# Successive edits to a minibinder against an EthD domain-containing protein

The target is an EthD domain-containing protein from Leotiomycetes.

Target sequence: MPALITLLYPAVEFDLDYYLNSHMKLVQEKWGKSGLRSWSVTKLDPSSGNIAQCSLVWDSVEAFQNAVTSEVGASVMADIANYTKGKPSTIVGEIVGTS

Starting minibinder sequence: SNELFQKLLNVIQSFYTTDEDDKEELKKIYKDAKEAYKEFKKELEELKKNPDDEETKKIIKRYKYIIRLLEKMIPRLKRLIDDADHHHHHHHH

In silico complex, binder last:
């Protein structure tokens, strides 16, 4: 079952240019062969409490869990401090239907 | 279990996003990290009772890495909590 991982970044300091041009390139480099299928980044209206959303499609929930807990993933996690001071909310789900 | 991995993910994300001056949040992360550590160690010992299965071997390897990660994170959190005490009294925001 493909998985959708949704990260919601709170409306605090958030460097969107760094996120797109550096962080997501690191994500692709480190996780691109570990089951990450695609990603999209959405700029949100801050009135919702969040300023940005990242949607990640993975081969499975297990592929995501393995990647995020691997030594390869440590550098991706350590990079968070370079673009935000907020803790993202992470929602993990299985994709059960598409068009 | 998925619940244990969700707890771990929350600990990891909190660890990398927390303000080093936020002593109360650091203490919460420290407590949660120690709880996750105990749970992963307990599950690892159960998994080791039947190590012959290839899927079980893969899970054991992953749990050993997670345990090593937590063993590094926990003393780092303790140091940050101790540093937050000193910096909080003297530090200008």
């Amino acid at each position: 079952m493909p998985a959708l991982i949704t990260l919601l970044y709170p409306a605090v300091e958030f460097d969107l240019d760094y996120y797109l041009n550096s962080h997501m390139k690191l994500v692709q480099e480190k996780w691109g062969k570990s089951g990450l299928r695609s990603w999209s980044v959405t700029k949100l209206d801050p009135s919702s409490g969040n300023i940005a959303q990242c949607s990640l499609v993975w081969d499975s929930v297990e592929a995501f869990q393995n990647a995020v807990t691997s030594e390869v993933g440590a550098s991706v996690m350590a990079d968070i401090a370079n673009y935000t001071k907020g803790k993202p909310s992470t929602i993990v789900g299985e994709i059960v239907g598409t068009s | 279990s998925n619940e244990l991995f969700q707890k771990l993910l929350n600990v990891i994300q909190s660890f990398y996003t927390t303000d080093e001056d936020d002593k109360e949040e650091l203490k919460k992360i420290y407590k949660d990290a120690k709880e996750a550590y105990k749970e992963f160690k307990k599950e690892l010992e159960e998994l080791k009772k039947n190590p012959d299965d290839e899927e079980t071997k893969k899970i054991i390897k992953r749990y050993k890495y997670i345990i090593r990660l937590l063993e590094k994170m926990i003393p780092r959190l303790k140091r940050l909590i101790d540093d937050a005490d000193h910096h909080h009294h003297h530090h200008h925001h």

The structures and binding outcomes below all come from computational prediction; none was measured.

## F5M + Y16D

This mutant carried two edits on binder helix 1, and its modelled interaction was much weaker than that of the starting design, the current lead. F5 had lain against target residues Q65 and T69, and Y16 against M77 and A78. Neither replacement could be placed reliably, so their new contacts are unknown. A plausible factor is the charge of D16, which suits apolar M77 poorly. The starting design remained the current lead.

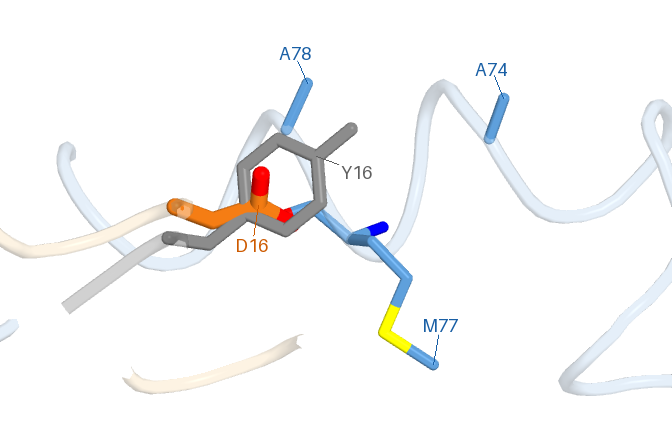
Close-up of Y16D, with the old side chain in gray, the new one in orange and target residues A74, M77 and A78 in blue. These views use one predicted model apiece and draw its polar contacts as dashes; the discussion ignores those that don't recur across predictions.

## F5Y + N10Q

Both edits again fell on helix 1, and the mutant was inferior by the score. Y5 kept its contact with target Q65 but lost T69. N10 had hydrogen-bonded to target K87, whereas the longer Q10 held no lasting contact with the target. Binder T17 also lost its contacts with G86 and K87. The weaker prediction may reflect this thinner contact around K87, though the two edits were not separated. The current lead was unchanged.

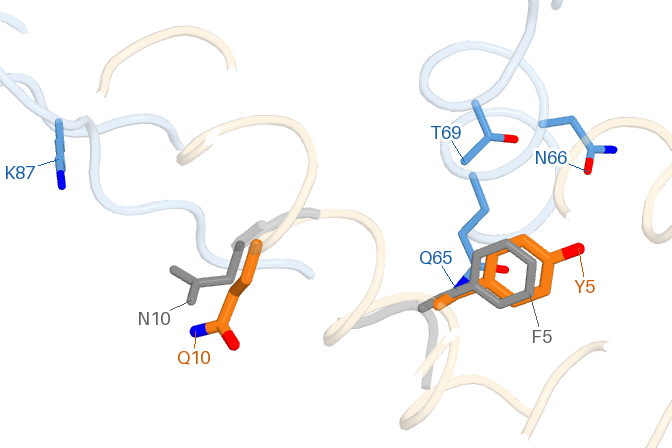
Close-up of F5Y and N10Q, with target residues Q65, N66, T69 and K87.

## F5N + N10W

The predicted effect of this pair was negative. N5 gained a hydrogen bond to target Q65 but gave up T69, and W10 lost the hydrogen bond to K87 without finding a lasting contact of its own. Elsewhere, binder T18 and E25 picked up K87, E25 through a salt bridge, while N2 lost Q65 and T17 lost G86 and K87. Tryptophan's bulk may simply not suit position 10. The new polar contacts did not make up the difference, and the current lead stood.

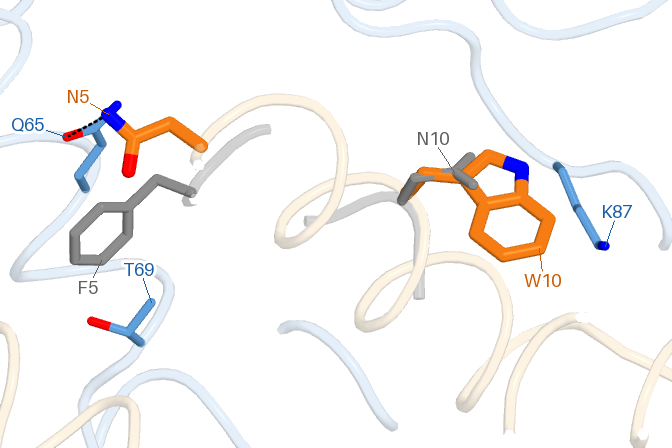
Close-up of F5N and N10W, with target residues Q65, T69 and K87.

## F5E + I66S

Here one edit lay on helix 1 and the other on helix 3, and the modelled interaction got weaker. E5 still touched target Q65 but not T69. I66 had also rested on T69, and S66 kept only a marginal contact there. Binder Q6 and R62 gained contacts, but the hydrogen bonds from N2 to Q65 and from N10 to K87 disappeared. Both edits replaced an apolar side chain with a polar or charged one, which probably reduced apolar contact near T69. Neither was carried forward.

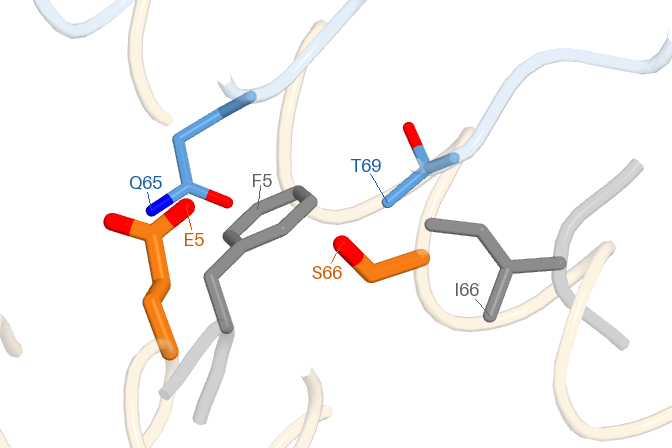
Close-up of F5E and I66S, with target residues Q65 and T69.

## Q13N + S14T

This mutant was inferior by the score, although its edited positions looked sound. N13 preserved the hydrogen bond to target T90. T14 preserved the one to K87 and added side-chain contact with it. The only recorded loss was elsewhere, in the hydrogen bond between binder N2 and target Q65. These contacts do not really explain the drop. The current lead kept Q13 and S14.

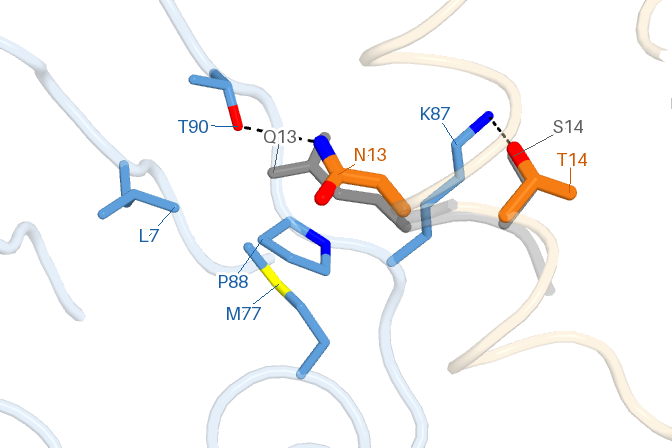
Close-up of Q13N and S14T, with target residues L7, M77, K87, P88 and T90.

## F5S + L8T

With these neighboring helix 1 edits, the modelled interaction became weaker. F5 had covered target Q65 and T69, while L8 made only a slight contact with T69. Neither new side chain was positioned with confidence, so no contact-by-contact comparison is possible. Serine is much smaller than phenylalanine and more polar, which may have cost apolar contact at position 5. The current lead did not change.

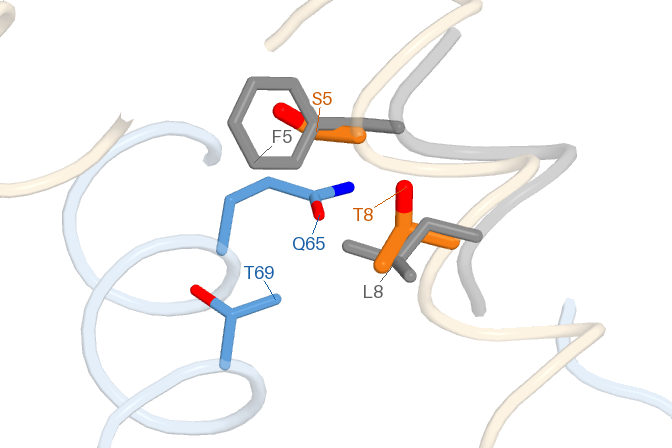
Close-up of F5S and L8T, with target residues Q65 and T69.

## L9F + Q13E

The predicted effect was negative, even though both new side chains touched more of the target. F9 kept L9's contacts with F64 and T90 and added V68 and M77. E13 held the hydrogen bond to T90 and reached P88. Meanwhile N10 lost its hydrogen bond to target K87, and T17 lost G86 and K87. The larger ring at position 9 may have disturbed these neighbors. The current lead stayed in place.

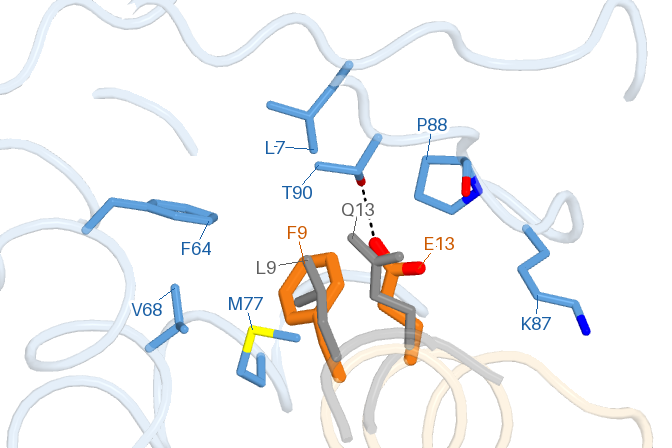
Close-up of L9F and Q13E, with target residues L7, F64, V68, M77, K87, P88 and T90.

## L9M + Y16W

This mutant came out level with the current lead, its predicted effect close to neutral. M9 exchanged target F64 and T90 for V68 and M77, while W16 kept Y16's contacts with M77 and A78. Binder N10, Q13 and T17 gained contacts with K87, P88 and K85 respectively, but S14 lost its hydrogen bond to K87 and T17 lost I80. Both edits kept the general character of the original side chain, apolar at 9 and aromatic at 16, which may be why little changed. With no gain, neither was adopted.

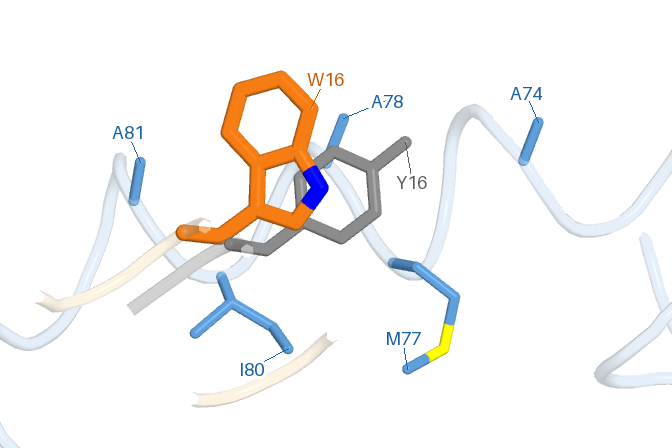
Close-up of Y16W, with target residues A74, M77, A78, I80 and A81.

## L9N + S14D

The modelled interaction was much weaker in this mutant. L9 had sat against target F64 and T90, and S14 had hydrogen-bonded to K87. No trustworthy placement emerged for either N9 or D14. Polar asparagine is a poor match for the aromatic ring of F64, a likely contributor. An acid near positively charged K87 might have been expected to help, but any such benefit did not show in the outcome. The current lead was retained.

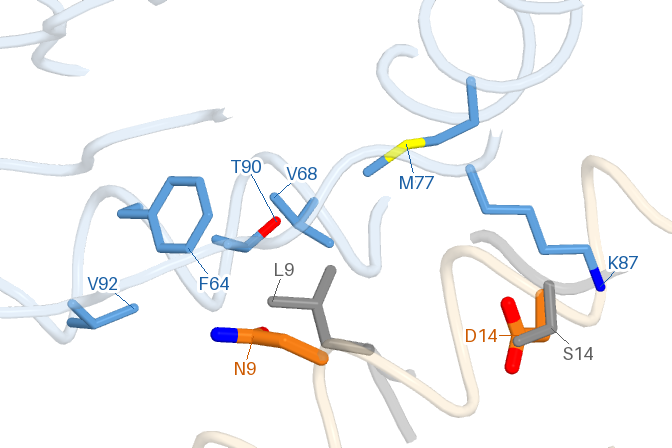
Close-up of L9N and S14D, with target residues F64, V68, M77, K87, T90 and V92.

## L8Q + L9A

Again the mutant was far inferior by the score. L8 made only slight contact with target T69, whereas L9 touched F64 and T90. The model gave no dependable position for Q8 or A9. Alanine is apolar but small, so it probably covers less of F64 than leucine does. How much L8Q contributed cannot be told from the pair. Both leucines stayed in the current lead.

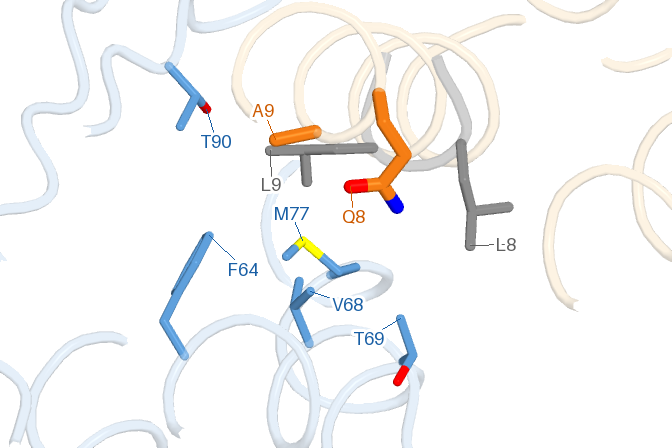
Close-up of L8Q and L9A, with target residues F64, V68, T69, M77 and T90.

## Y16A + Y65R

This pair, one edit on helix 1 and one on helix 3, had a strongly positive predicted effect. A16 exchanged target M77 and A78 for I80. Y65 had touched T69, S70 and E71 and hydrogen-bonded to the backbone of the last two; R65 made only slight contact with N66, T69 and S70. Binder Q13 gained P88, T17 gained K85 and R62 gained contact with Q65, while S14 lost its hydrogen bond to K87. So large a gain is not explained by these contacts, nor can it be assigned to one edit. Both were carried forward, making a new current lead.

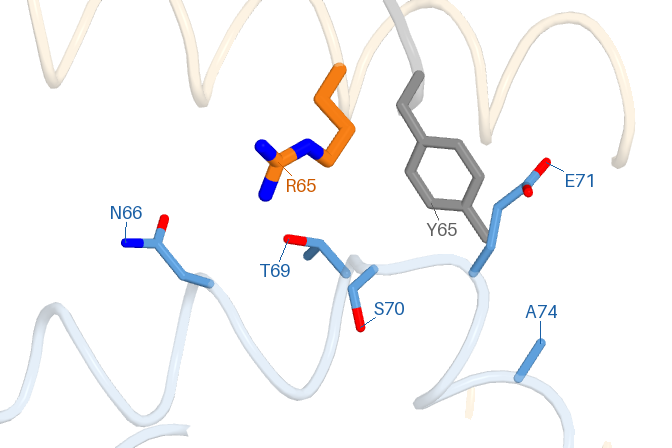
Close-up of Y65R, with target residues N66, T69, S70, E71 and A74.

## R62K + R65W

Measured against the new lead, this helix 3 mutant had a weaker modelled interaction. K62 kept the hydrogen bond to target Q65 but lost R62's broader contact with Q65 and N66. W65 touched T69 and hydrogen-bonded to its backbone, more than R65 had managed. Elsewhere, T17 lost K85 and I66 lost T69. Lysine shares arginine's charge but has a smaller polar head, which may account for the reduced contact at 62. The current lead kept both arginines.

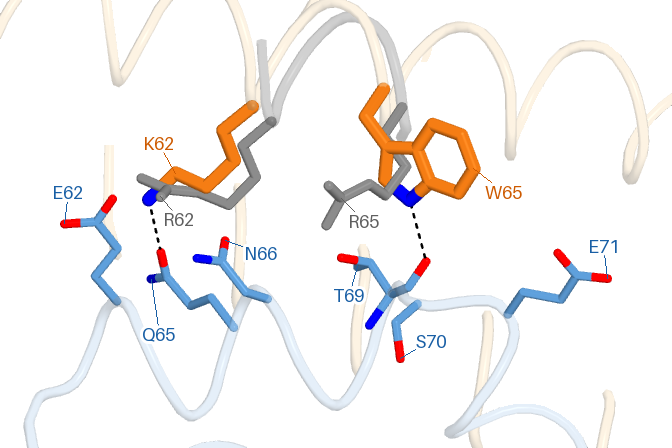
Close-up of R62K and R65W, with target residues E62, Q65, N66, T69, S70 and E71.

## N2Y + L9F

The predicted effect here was strongly negative. Y2 gave up the hydrogen bond to target Q65 for contacts with V61 and E94, including a hydrogen bond to E94. F9 again added V68 and M77 to F64 and T90. Binder A16 gained M77 and E25 formed a salt bridge with K87, but F5 lost V68 and T69, and N10 lost K87. The added bulk of the two aromatic rings may have come at the expense of these neighboring contacts. Neither edit was kept.

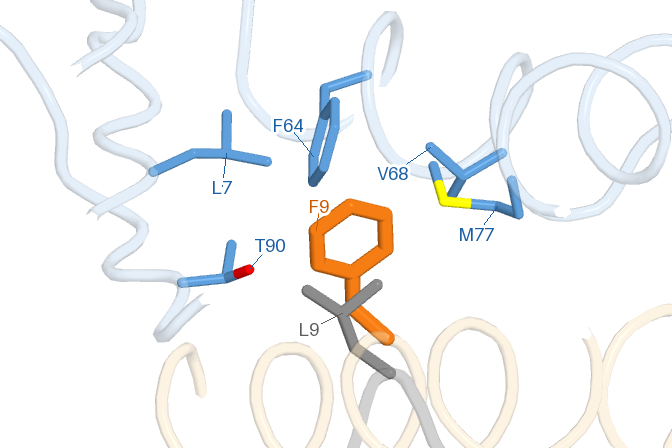
Close-up of L9F, with target residues L7, F64, V68, M77 and T90.

## I66L + L69I

Exchanging these two helix 3 side chains for isomers of themselves left the mutant inferior by the score. Both L66 and I69 still rested on target T69, as their predecessors had. The losses lay elsewhere: F5 no longer touched F64, N10 lost its hydrogen bond to K87, and R62 lost its side-chain contact with Q65. Side-chain shape may matter here, since size and polarity hardly changed, but the direct contacts do not show how. The current lead stood.

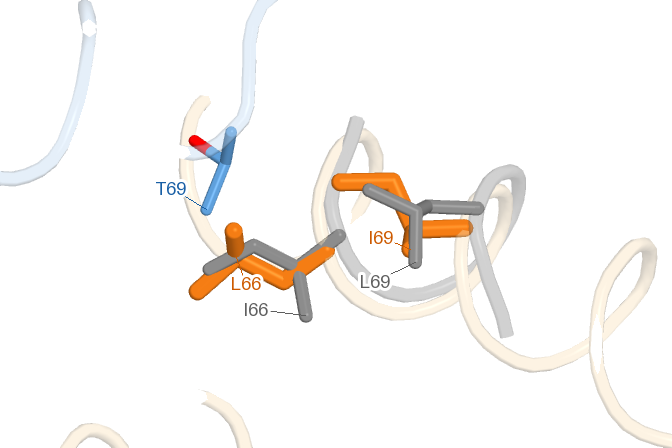
Close-up of I66L and L69I, with target residue T69.

## F5L + R62K

This mutant's modelled interaction was far weaker. In the current lead, F5 covered target F64, Q65, V68 and T69; L5 held only Q65. K62 lost the hydrogen bond to Q65 and kept just slight contacts with E62, Q65, N66 and T69. Binder S14 regained K87, which was not enough to compensate. Leucine is apolar but lacks phenylalanine's broad aromatic ring, a probable reason for the lost coverage. F5 and R62 both remained.

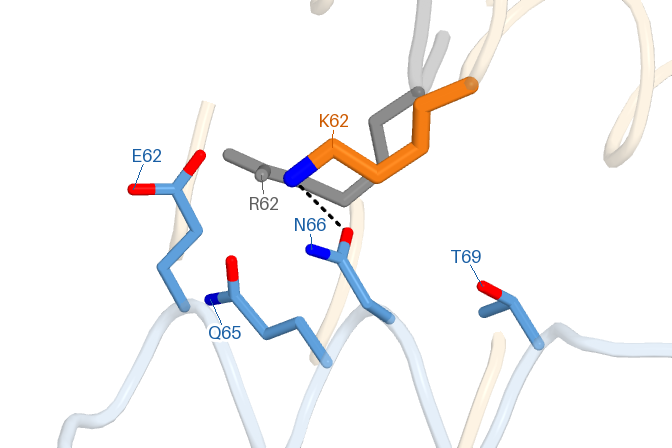
Close-up of R62K, with target residues E62, Q65, N66 and T69.

## F5L + N10L

Far inferior by the score, this mutant had both edits on helix 1. L5 touched target Q65 and V92 but lost F64, V68 and T69. L10 had no lasting contact, and its apolar side chain cannot replace N10's hydrogen bond to K87. L9 gained V68, A16 exchanged I80 for M77, and E25 formed a salt bridge with K87. Against that, N2 lost Q65 and Q13 lost K87. The current lead was not replaced.

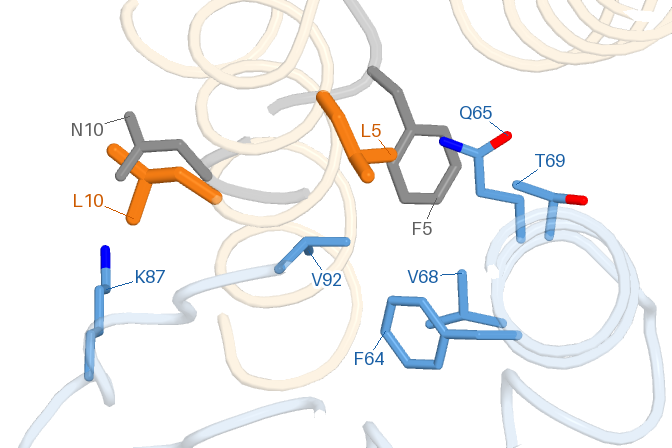
Close-up of F5L and N10L, with target residues F64, Q65, V68, T69, K87 and V92.

## Q13M + K58R

The modelled interaction got stronger with this pair, one edit on helix 1 and the other on helix 3. M13 gave up Q13's hydrogen bond to target T90 but kept K87 and P88 and added M77. K58 had made no lasting contact, whereas R58 formed a salt bridge with target E62. L9 also gained V68 and S14 regained K87, while F5 lost F64. Apolar contact at M77 and opposite charges at E62 offer a plausible explanation, with the two shares unresolved. Both edits entered the current lead.

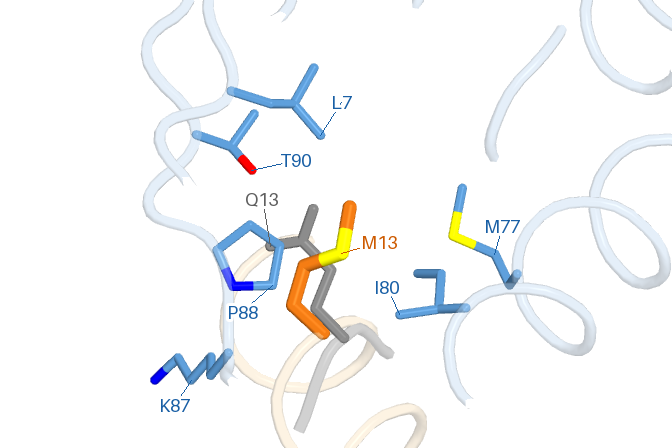
Close-up of Q13M, with target residues L7, M77, I80, K87, P88 and T90.

## The final design

The last lead was the best design overall, far superior by the score to the starting one. It carries Q13M + Y16A + K58R + Y65R.

Final minibinder sequence: SNELFQKLLNVIMSFATTDEDDKEELKKIYKDAKEAYKEFKKELEELKKNPDDEETKRIIKRYKRIIRLLEKMIPRLKRLIDDADHHHHHHHH

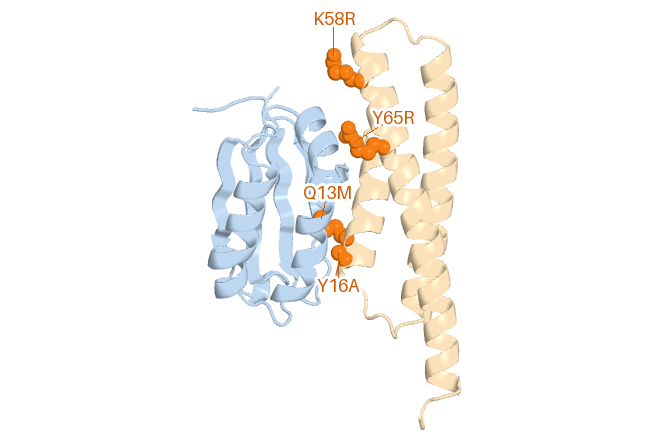
The whole final complex, with the target in pale blue, the binder in pale orange and the side chains that differ from the start as orange spheres.

## What this target wants from a binder

The predictions favor an apolar stretch on helix 1 facing the target's F64, V68, T69 and M77. Position 5 calls for phenylalanine: methionine, tyrosine, asparagine, glutamate, serine and leucine all appeared in weaker mutants, though always beside a second edit. Position 9 favors a mid-sized apolar side chain. Leucine served best, methionine was tolerated, and the mutants with phenylalanine, asparagine or alanine did worse.

Around target K87, small polar side chains at binder positions 10, 14 and 17 are favored. Every replacement of N10 lost its contact with K87. Threonine and aspartate at 14 came with weaker predictions, for reasons the contacts leave open. At 13, methionine was in the better mutant, asparagine and glutamate in worse ones. At 16, alanine accompanied a large gain, tryptophan no change and aspartate a large loss.

On helix 3, the predictions favor arginine at 58 and 62, near target E62, Q65 and N66; lysine at 62 was in weaker mutants both times. Arginine at 65 arrived with the large gain, but its own contacts are slight and its share is unknown. I66 and L69 are best left as they are, resting on T69.

What to avoid is polar or undersized side chains at positions 5 and 9, and extra bulk at 9 or 10. New contacts alone are a poor guide, since several mutants gained hydrogen bonds or salt bridges and were still predicted to bind less well. Because the edits came in pairs, each of these preferences is best tested one residue at a time.